# Tuning a minibinder against regulator of ribonuclease activity B

The binder covers a surface of bacterial regulator of ribonuclease activity B where a helix and a neighboring strand form a hydrophobic patch edged with charged side chains. It also reaches the target's acidic C-terminal tail. Every structure and effect here comes from computer prediction, and none has been confirmed by experiment.

Target sequence: MSIERLLKAQQEETRDIVQSLLDDGSDPDAEYMIEHHFSSTNFDRLEKAAVDAFKLGFEVTDAEELELDDGSVILCFDAIANHALDVDLIDKACEQLINLAAKQKVDYDGWGTYFMGDDEDFDDEDDDEDYDKDGFPIERH

Starting binder, 86 residues: SRRIRELLRRLLRELNRRFTEEGAENFDVERNREILDRIRRIAEERGLISEEEWERFIEALRSGDADERYRHMFRFLTELGERLRR

Computed backbone of the complex, before any changes:
Amino acid sequence: MSIERLLKAQQEETRDIVQSLLDDGSDPDAEYMIEHHFSSTNFDRLEKAAVDAFKLGFEVTDAEELELDDGSVILCFDAIANHALDVDLIDKACEQLINLAAKQKVDYDGWGTYFMGDDEDFDDEDDDEDYDKDGFPIERH
Amino acid sequence: SRRIRELLRRLLRELNRRFTEEGAENFDVERNREILDRIRRIAEERGLISEEEWERFIEALRSGDADERYRHMFRFLTELGERLRR
């Protein structure tokens, strides 16, 4: 699929995502964490894409392994931008990042956002008394 | 504990944010000493990074060119993230 077709398809998807968020009551003028997803089976290529995303001014997450439904493993990271829910800003970022993915031969897998707070469902809740809020051990007598 | 791992994740994310905002060419280890010291203490105490690995990372941030700094930051975040998930 040509880059032009990918860009057009992504622009259509972006408008669908934004409309869905607006329909669910999102404030378009609030600041959102816009996460652009990248993947590859090749870590060297993924690293080069991550470096290029850094250079464009995106925050770049650590890479993680994702197991696909067929049991194969792919490597992923996100390029993050924080801004209003603005189609023009998102379209501009998608164009940059789709071209970046083509250059480095990795996949651009679209974008998403997570608006509400982090609900951390950890399996253990009872151990904070031994550390202060900065993570240092508390001395006991 | 799992709370200490969560704190380390938050510190690494904040480091990443600062590095991104300052840019590799302008990132100053001494200006960011406080957060780097907190990360080092927790990561070394938990056995997640060796003194040698830490010193290589810091040396890259001090004297590497921009590409080397970006690459070493991405590798550092990825390696610690992976070790935190074990």
């Amino acid at each position: 699929m040509s880059i032009e077709r990918l860009l057009k398809a992504q622009q259509e998807e972006t408008r669908d995502i934004v409309q869905s968020l607006l329909d669910d009551g999102s404030d378009p003028d609030a600041e959102y964490m816009i996460e652009h997803h990248f993947s590859s089976t090749n870590f060297d290529r993924l690293e080069k894409a991550a470096v290029d995303a850094f250079k464009l001014g995106f925050e770049v997450t650590d890479a993680e392994e994702l197991e696909l439904d067929d049991g194969s493993v792919i490597l992923c990271f996100d390029a993050i931008a924080n801004h209003a829910l603005d189609v023009d800003l998102i379209d501009k970022a998608c164009e940059q990042l789709i071209n970046l993915a083509a250059k480095q031969k990795v996949d651009y897998d679209g974008w998403g956002t997570y608006f509400m707070g982090d609900d951390e469902d950890f399996d253990d809740e009872d151990d904070d008394e031994d550390y202060d809020k900065d993570g240092f051990p508390i001395e006991r007598h | 504990s799992r709370r200490i791992r969560e704190l380390l994740r938050r510190l690494l994310r904040e480091l990443n944010r600062r590095f991104t905002e300052e840019g590799a060419e302008n990132f100053d280890v001494e200006r960011n000493r406080e957060i780097l010291d907190r990360i080092r203490r927790i990561a070394e105490e938990r056995g997640l990074i060796s003194e040698e690995e830490w010193e290589r990372f810091i040396e890259a941030l001090r004297s590497g060119d921009a590409d080397e700094r970006y690459r070493h930051m991405f590798r550092f975040l990825t390696e610690l993230g992976e070790r935190l998930r074990r």

Binder helix 4 lies across the patch, while helices 1 and 2 meet its edge and the tail. Each step mutates the working design, meaning the best one so far, and is judged against it.

## Step 1: E45M/F74L

With E45M/F74L, predicted target engagement drops sharply. Binder E45, in helix 2, has no stable contact, whereas F74, in helix 4, nestles among target F43, E47, A50, V60, A63 and F77. The variant cannot be placed reliably on the target. Leucine probably underfills the ring's space, though the paired mutations cannot be judged separately.

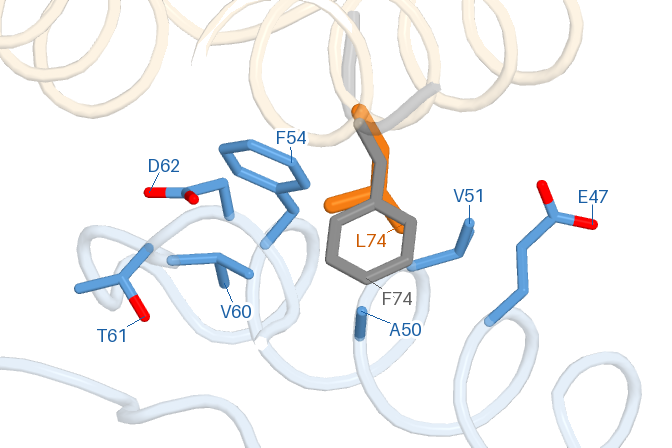
F74L overlaid on the earlier pose near target E47, A50 and V60, with the old side chain gray, the new one orange and target residues blue. These views use one predicted model apiece and draw its polar contacts as dashes; only those that persist from model to model count as bonds in the text.

## Step 2: Y70F

Y70F is predicted to make the binder less potent. Binder Y70, in helix 4, rests against target V51, F54 and K55, and with phenylalanine the pose becomes uncertain. Only the hydroxyl is removed, so a polar tip may suit this edge of the patch, although no specific hydrogen bond is evident.

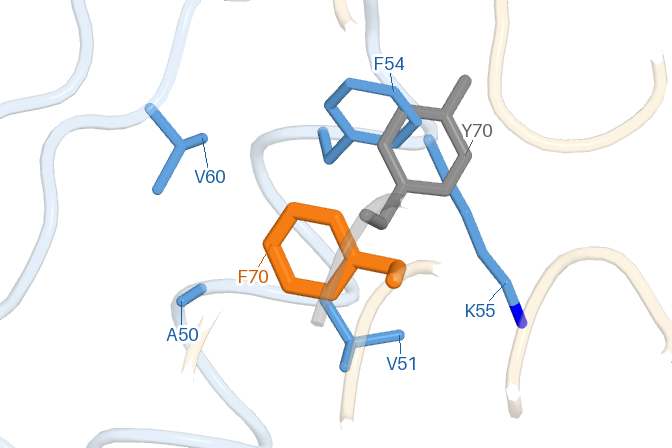
Y70F beside target V51, F54 and K55.

## Step 3: T20S

With T20S built in, the target should find the binder a much looser partner. Binder T20, in helix 1, only grazes target F54, G57, F58 and E59, yet serine leaves no dependable pose. Threonine's methyl group may fill a small gap, but such light contact hardly explains so large a loss.

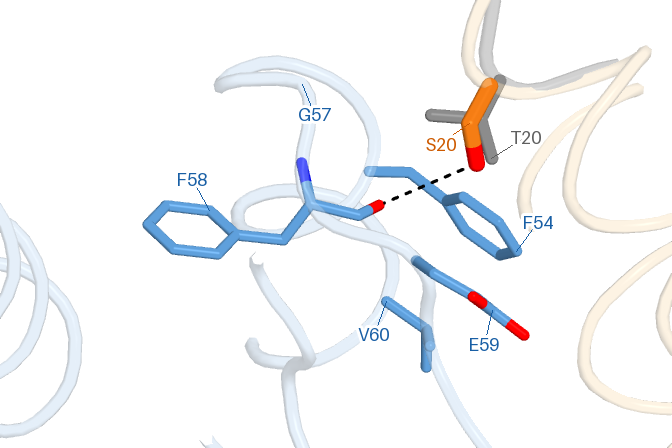
T20S next to target F54, G57, F58 and E59.

## Step 4: R3Y/E6I

When R3Y/E6I is introduced, modelled binding declines steeply. In binder helix 1, R3 forms a salt bridge with target D128 and E6 leans on target F122. The variant has no trustworthy pose. Two greasier side chains may suit the acidic tail poorly, but neither can be blamed individually.

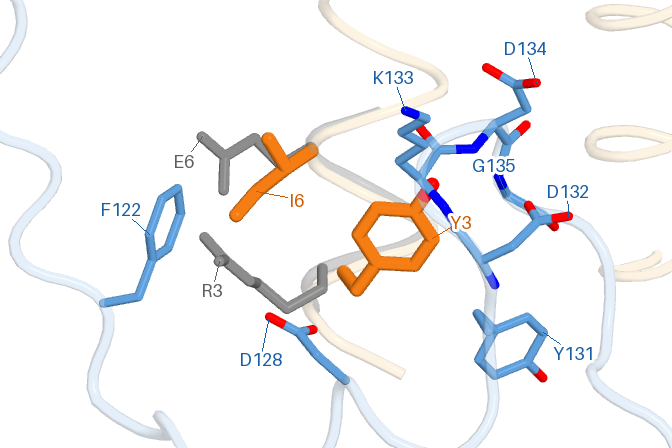
R3Y/E6I overlaid on the earlier pose near target F122, D128 and Y131.

## Step 5: R85H

The R85H variant is expected to bind less tightly. Near the end of helix 4, binder R85 forms salt bridges with target D62 and E64 and a hydrogen bond to the A63 backbone. Histidine leaves the placement unresolved, presumably because it is too short and too rarely charged to sustain that network.

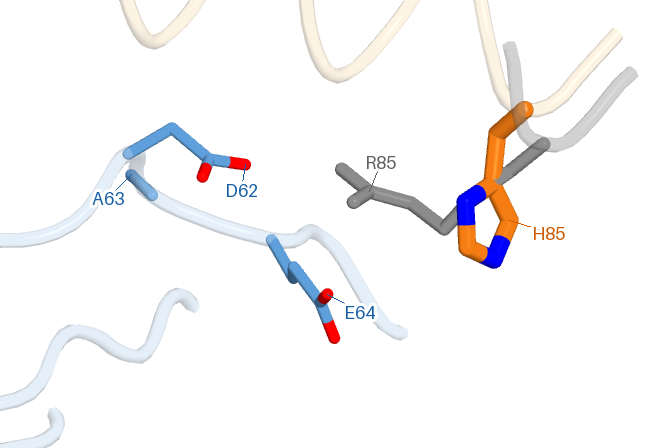
R85H alongside target D62, A63 and E64.

## Step 6: R3L

R3L is neutral for predicted binding. The binder gives up its salt bridge to target D128, and the leucine merely brushes target Y131. Binder R38 also stops packing against target D134. The D128 bridge thus looks dispensable, so its loss alone is unlikely to explain step 4. The starting sequence remains the working design.

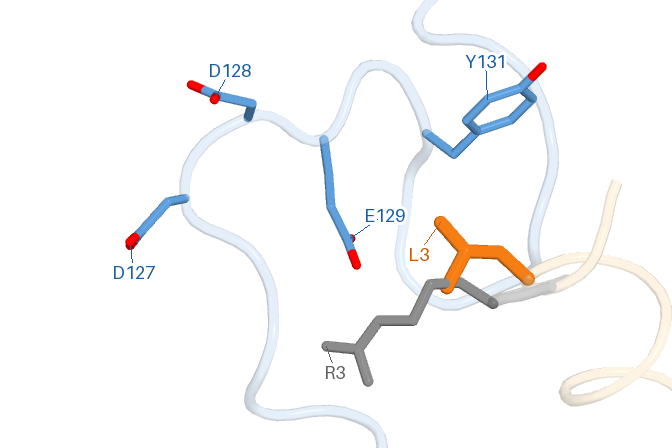
R3L near target D128 and Y131.

## Step 7: L48D

Predicted engagement improves with L48D. This binder loop position makes no lasting target contact with either side chain, and binder I4 loses its contact with target Y131. The contacts don't explain the gain, though aspartate may suit the loop itself better. L48D joins the working design.

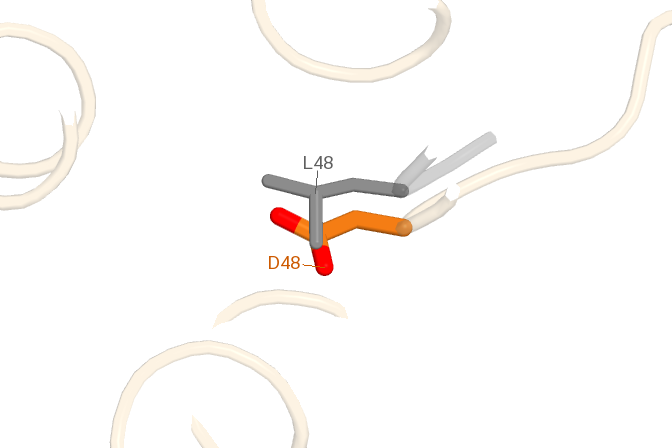
L48D, with no target residue close enough to show.

## Step 8: N16S

N16S is computed to make the binder far less potent. Binder N16, in helix 1, hydrogen-bonds to the backbone of target V60, and the serine variant has no reliable pose. Serine can form hydrogen bonds too, but probably cannot reach this partner.

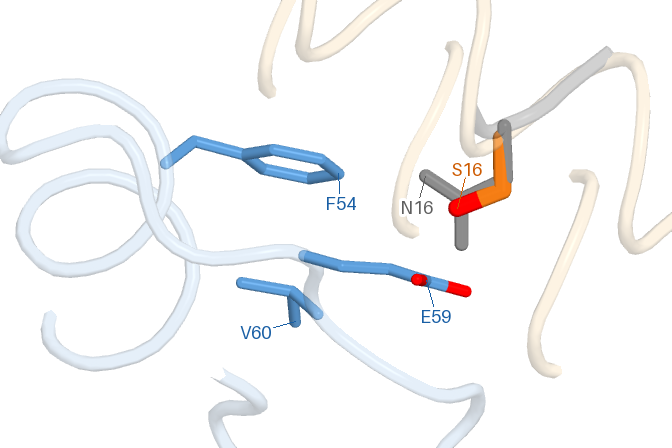
N16S overlaid on the earlier pose near target F54, E59 and V60.

## Step 9: L7E/R69K

The target should find the L7E/R69K variant a tighter partner, according to the prediction. Binder L7, in helix 1, packs against target D134, while its replacement has no steady contact here. Position 69, in helix 4, stays out of contact. Removing a hydrophobic group from beside a charge might help, but glutamate is an odd neighbor for aspartate, and neither mutation is tested alone. Both are kept.

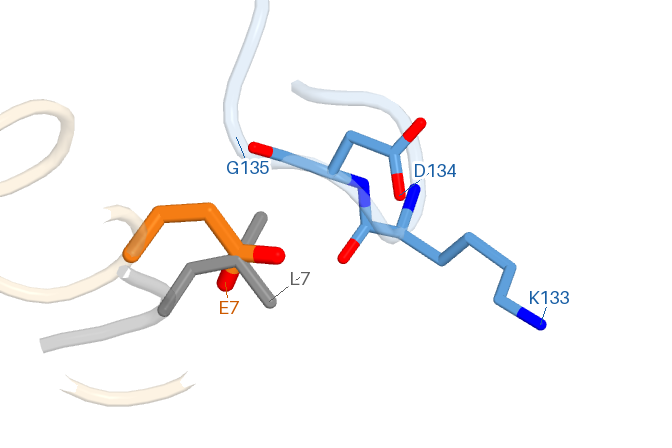
L7E near target K133, D134 and G135.

## Step 10: R41V

When R41V is introduced, predicted binding holds steady. Binder R41, in helix 2, touches target F136 in the starting model but has no persistent contact in the current one. Valine has none either, so there seems little to lose. The arginine stays.

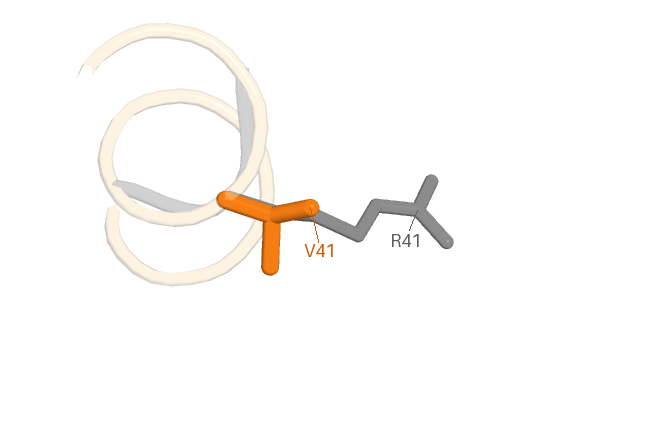
R41V, with the old binder overlaid on the new pose and no target residue within drawing range.

## Step 11: R41N

The R41N variant is expected to bind about as well as the working design. Asparagine also fails to engage the target, suggesting that polarity matters little at binder position 41 in this pose. It is not adopted.

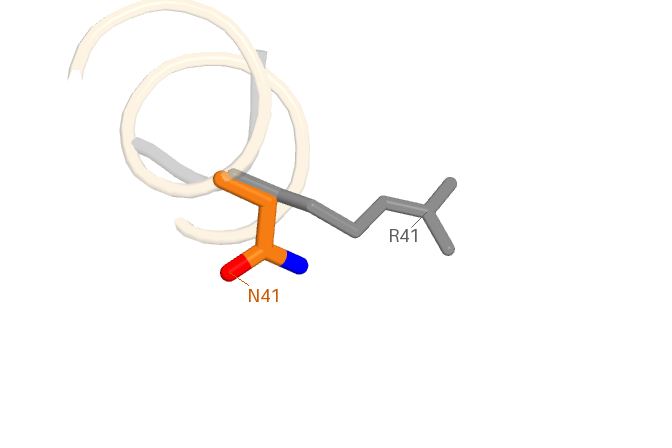
R41N, with the old binder overlaid on the new pose and no target residue nearby.

## Step 12: R71A

R71A is favorable for predicted binding. Both side chains sit against target E47 from binder helix 4, and the arginine has no salt bridge to lose. Elsewhere, binder I4 now packs against target F136, and binder R41 and I42 against target D134. Trimming a bulky residue may let the partners settle together better. R71A is carried forward.

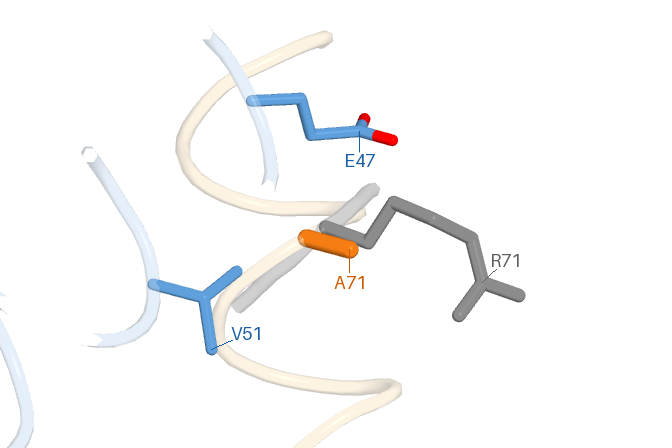
R71A facing target E47 and V51.

## Step 13: E44L

Modelled engagement with E44L is comparable to that of the working design. Binder position 44, in helix 2, has no steady contact before or after. The pose moves, and binder R3, I4 and R41 lose packing against target Y131, F136 and D134, respectively, hinting that these tail contacts are negotiable. E44L is left out.

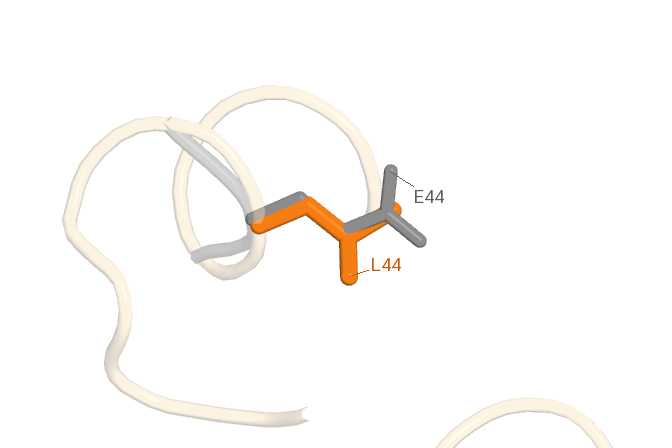
E44L, with the old binder overlaid on the new pose and no target residue close by.

## Step 14: S1R/R41H

S1R/R41H is predicted to lower potency. Binder S1, at the N-terminus, skims target Y131, and R41 by now forms salt bridges with target D132 and D134 and lies against F136. Neither replacement holds a contact. The pose shifts, and binder R3, I4 and I42 also lose tail contacts. Unlike in steps 10 and 11, R41 has bridges to lose, which may explain the difference, though S1R could contribute.

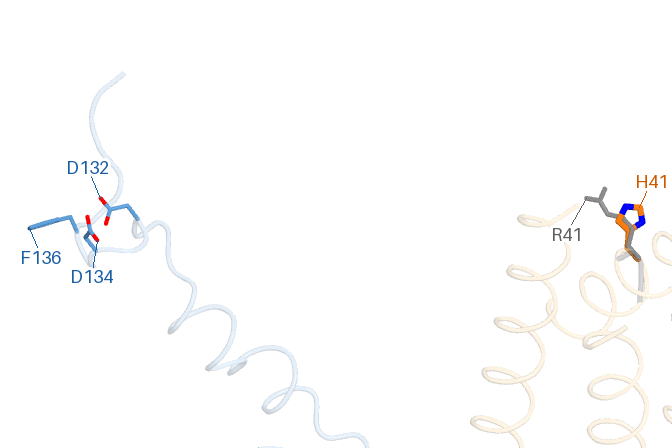
R41H near target D132, D134 and F136.

## Step 15: R83E

With R83E, the binder is expected to be a tighter partner for the target. Neither side chain at this helix 4 position makes stable contact, and binder R41 loses its packing against target D134. The contacts offer no explanation, so the benefit may arise within the binder. R83E enters the working design.

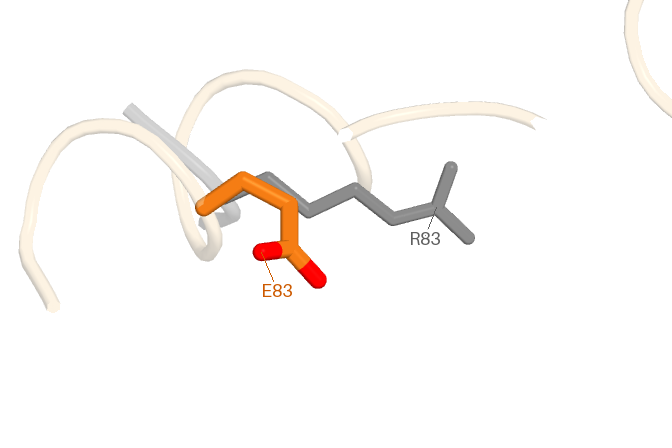
R83E, with no target residue near enough to draw.

## Step 16: R75V

When R75V is introduced, computed binding falls dramatically. Binder R75, in helix 4, lies against target F43 and E47 and forms a salt bridge with the latter. With valine, no convincing pose emerges. A short, uncharged, branched side chain likely replaces neither role, and it favors helices less. R75 is retained.

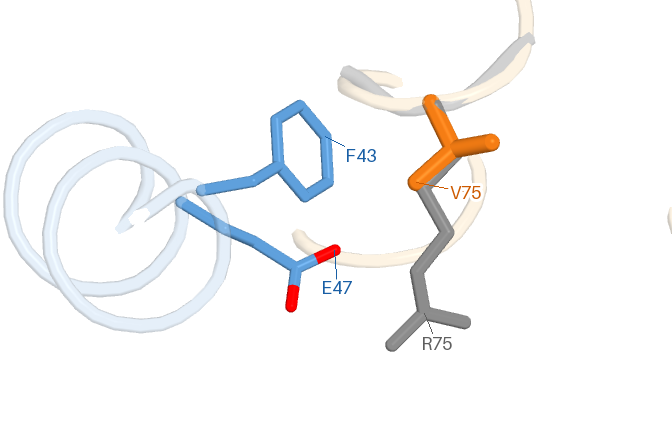
R75V overlaid on the earlier pose beside target F43 and E47.

## The resulting design

The best design comes from step 15 and carries L7E/L48D/R69K/R71A/R83E. Its predicted binding is far better than the starting binder's, and its interface is modelled with confidence.

Final sequence: SRRIREELRRLLRELNRRFTEEGAENFDVERNREILDRIRRIAEERGDISEEEWERFIEALRSGDADEKYAHMFRFLTELGEELRR

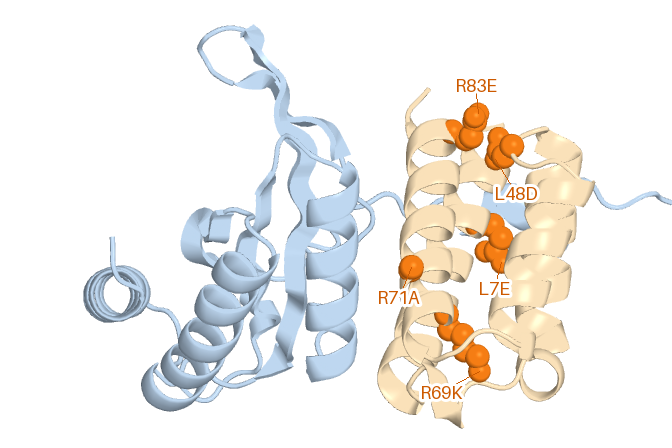
The final complex, with the target pale blue, the binder pale orange and side chains that differ from the start as orange spheres.

## What this target wants

On the hydrophobic patch, the predictions favor keeping binder F74 as a large aromatic and Y70 with its hydroxyl, although the evidence for F74 comes from a double mutant. At the edge, they favor N16 for reaching the target V60 backbone and T20 over serine. Binder R75 and R85 supply long, positive side chains for target E47 and for D62 and E64, while alanine suffices at binder position 71.

The tail appears more forgiving. Binder R38 and R41 pair with its aspartates in the final model, but R41 is replaceable when disengaged, and binder E7 is tolerated despite ending up beside target D134.

The predictions argue against shortening the anchoring side chains or assuming that a conservative swap is safe. They also give no reason to add positive charge indiscriminately to this acidic target's binder: they favor arginine where it meets a specific partner, and acidic residues at noncontacting binder positions 48 and 83.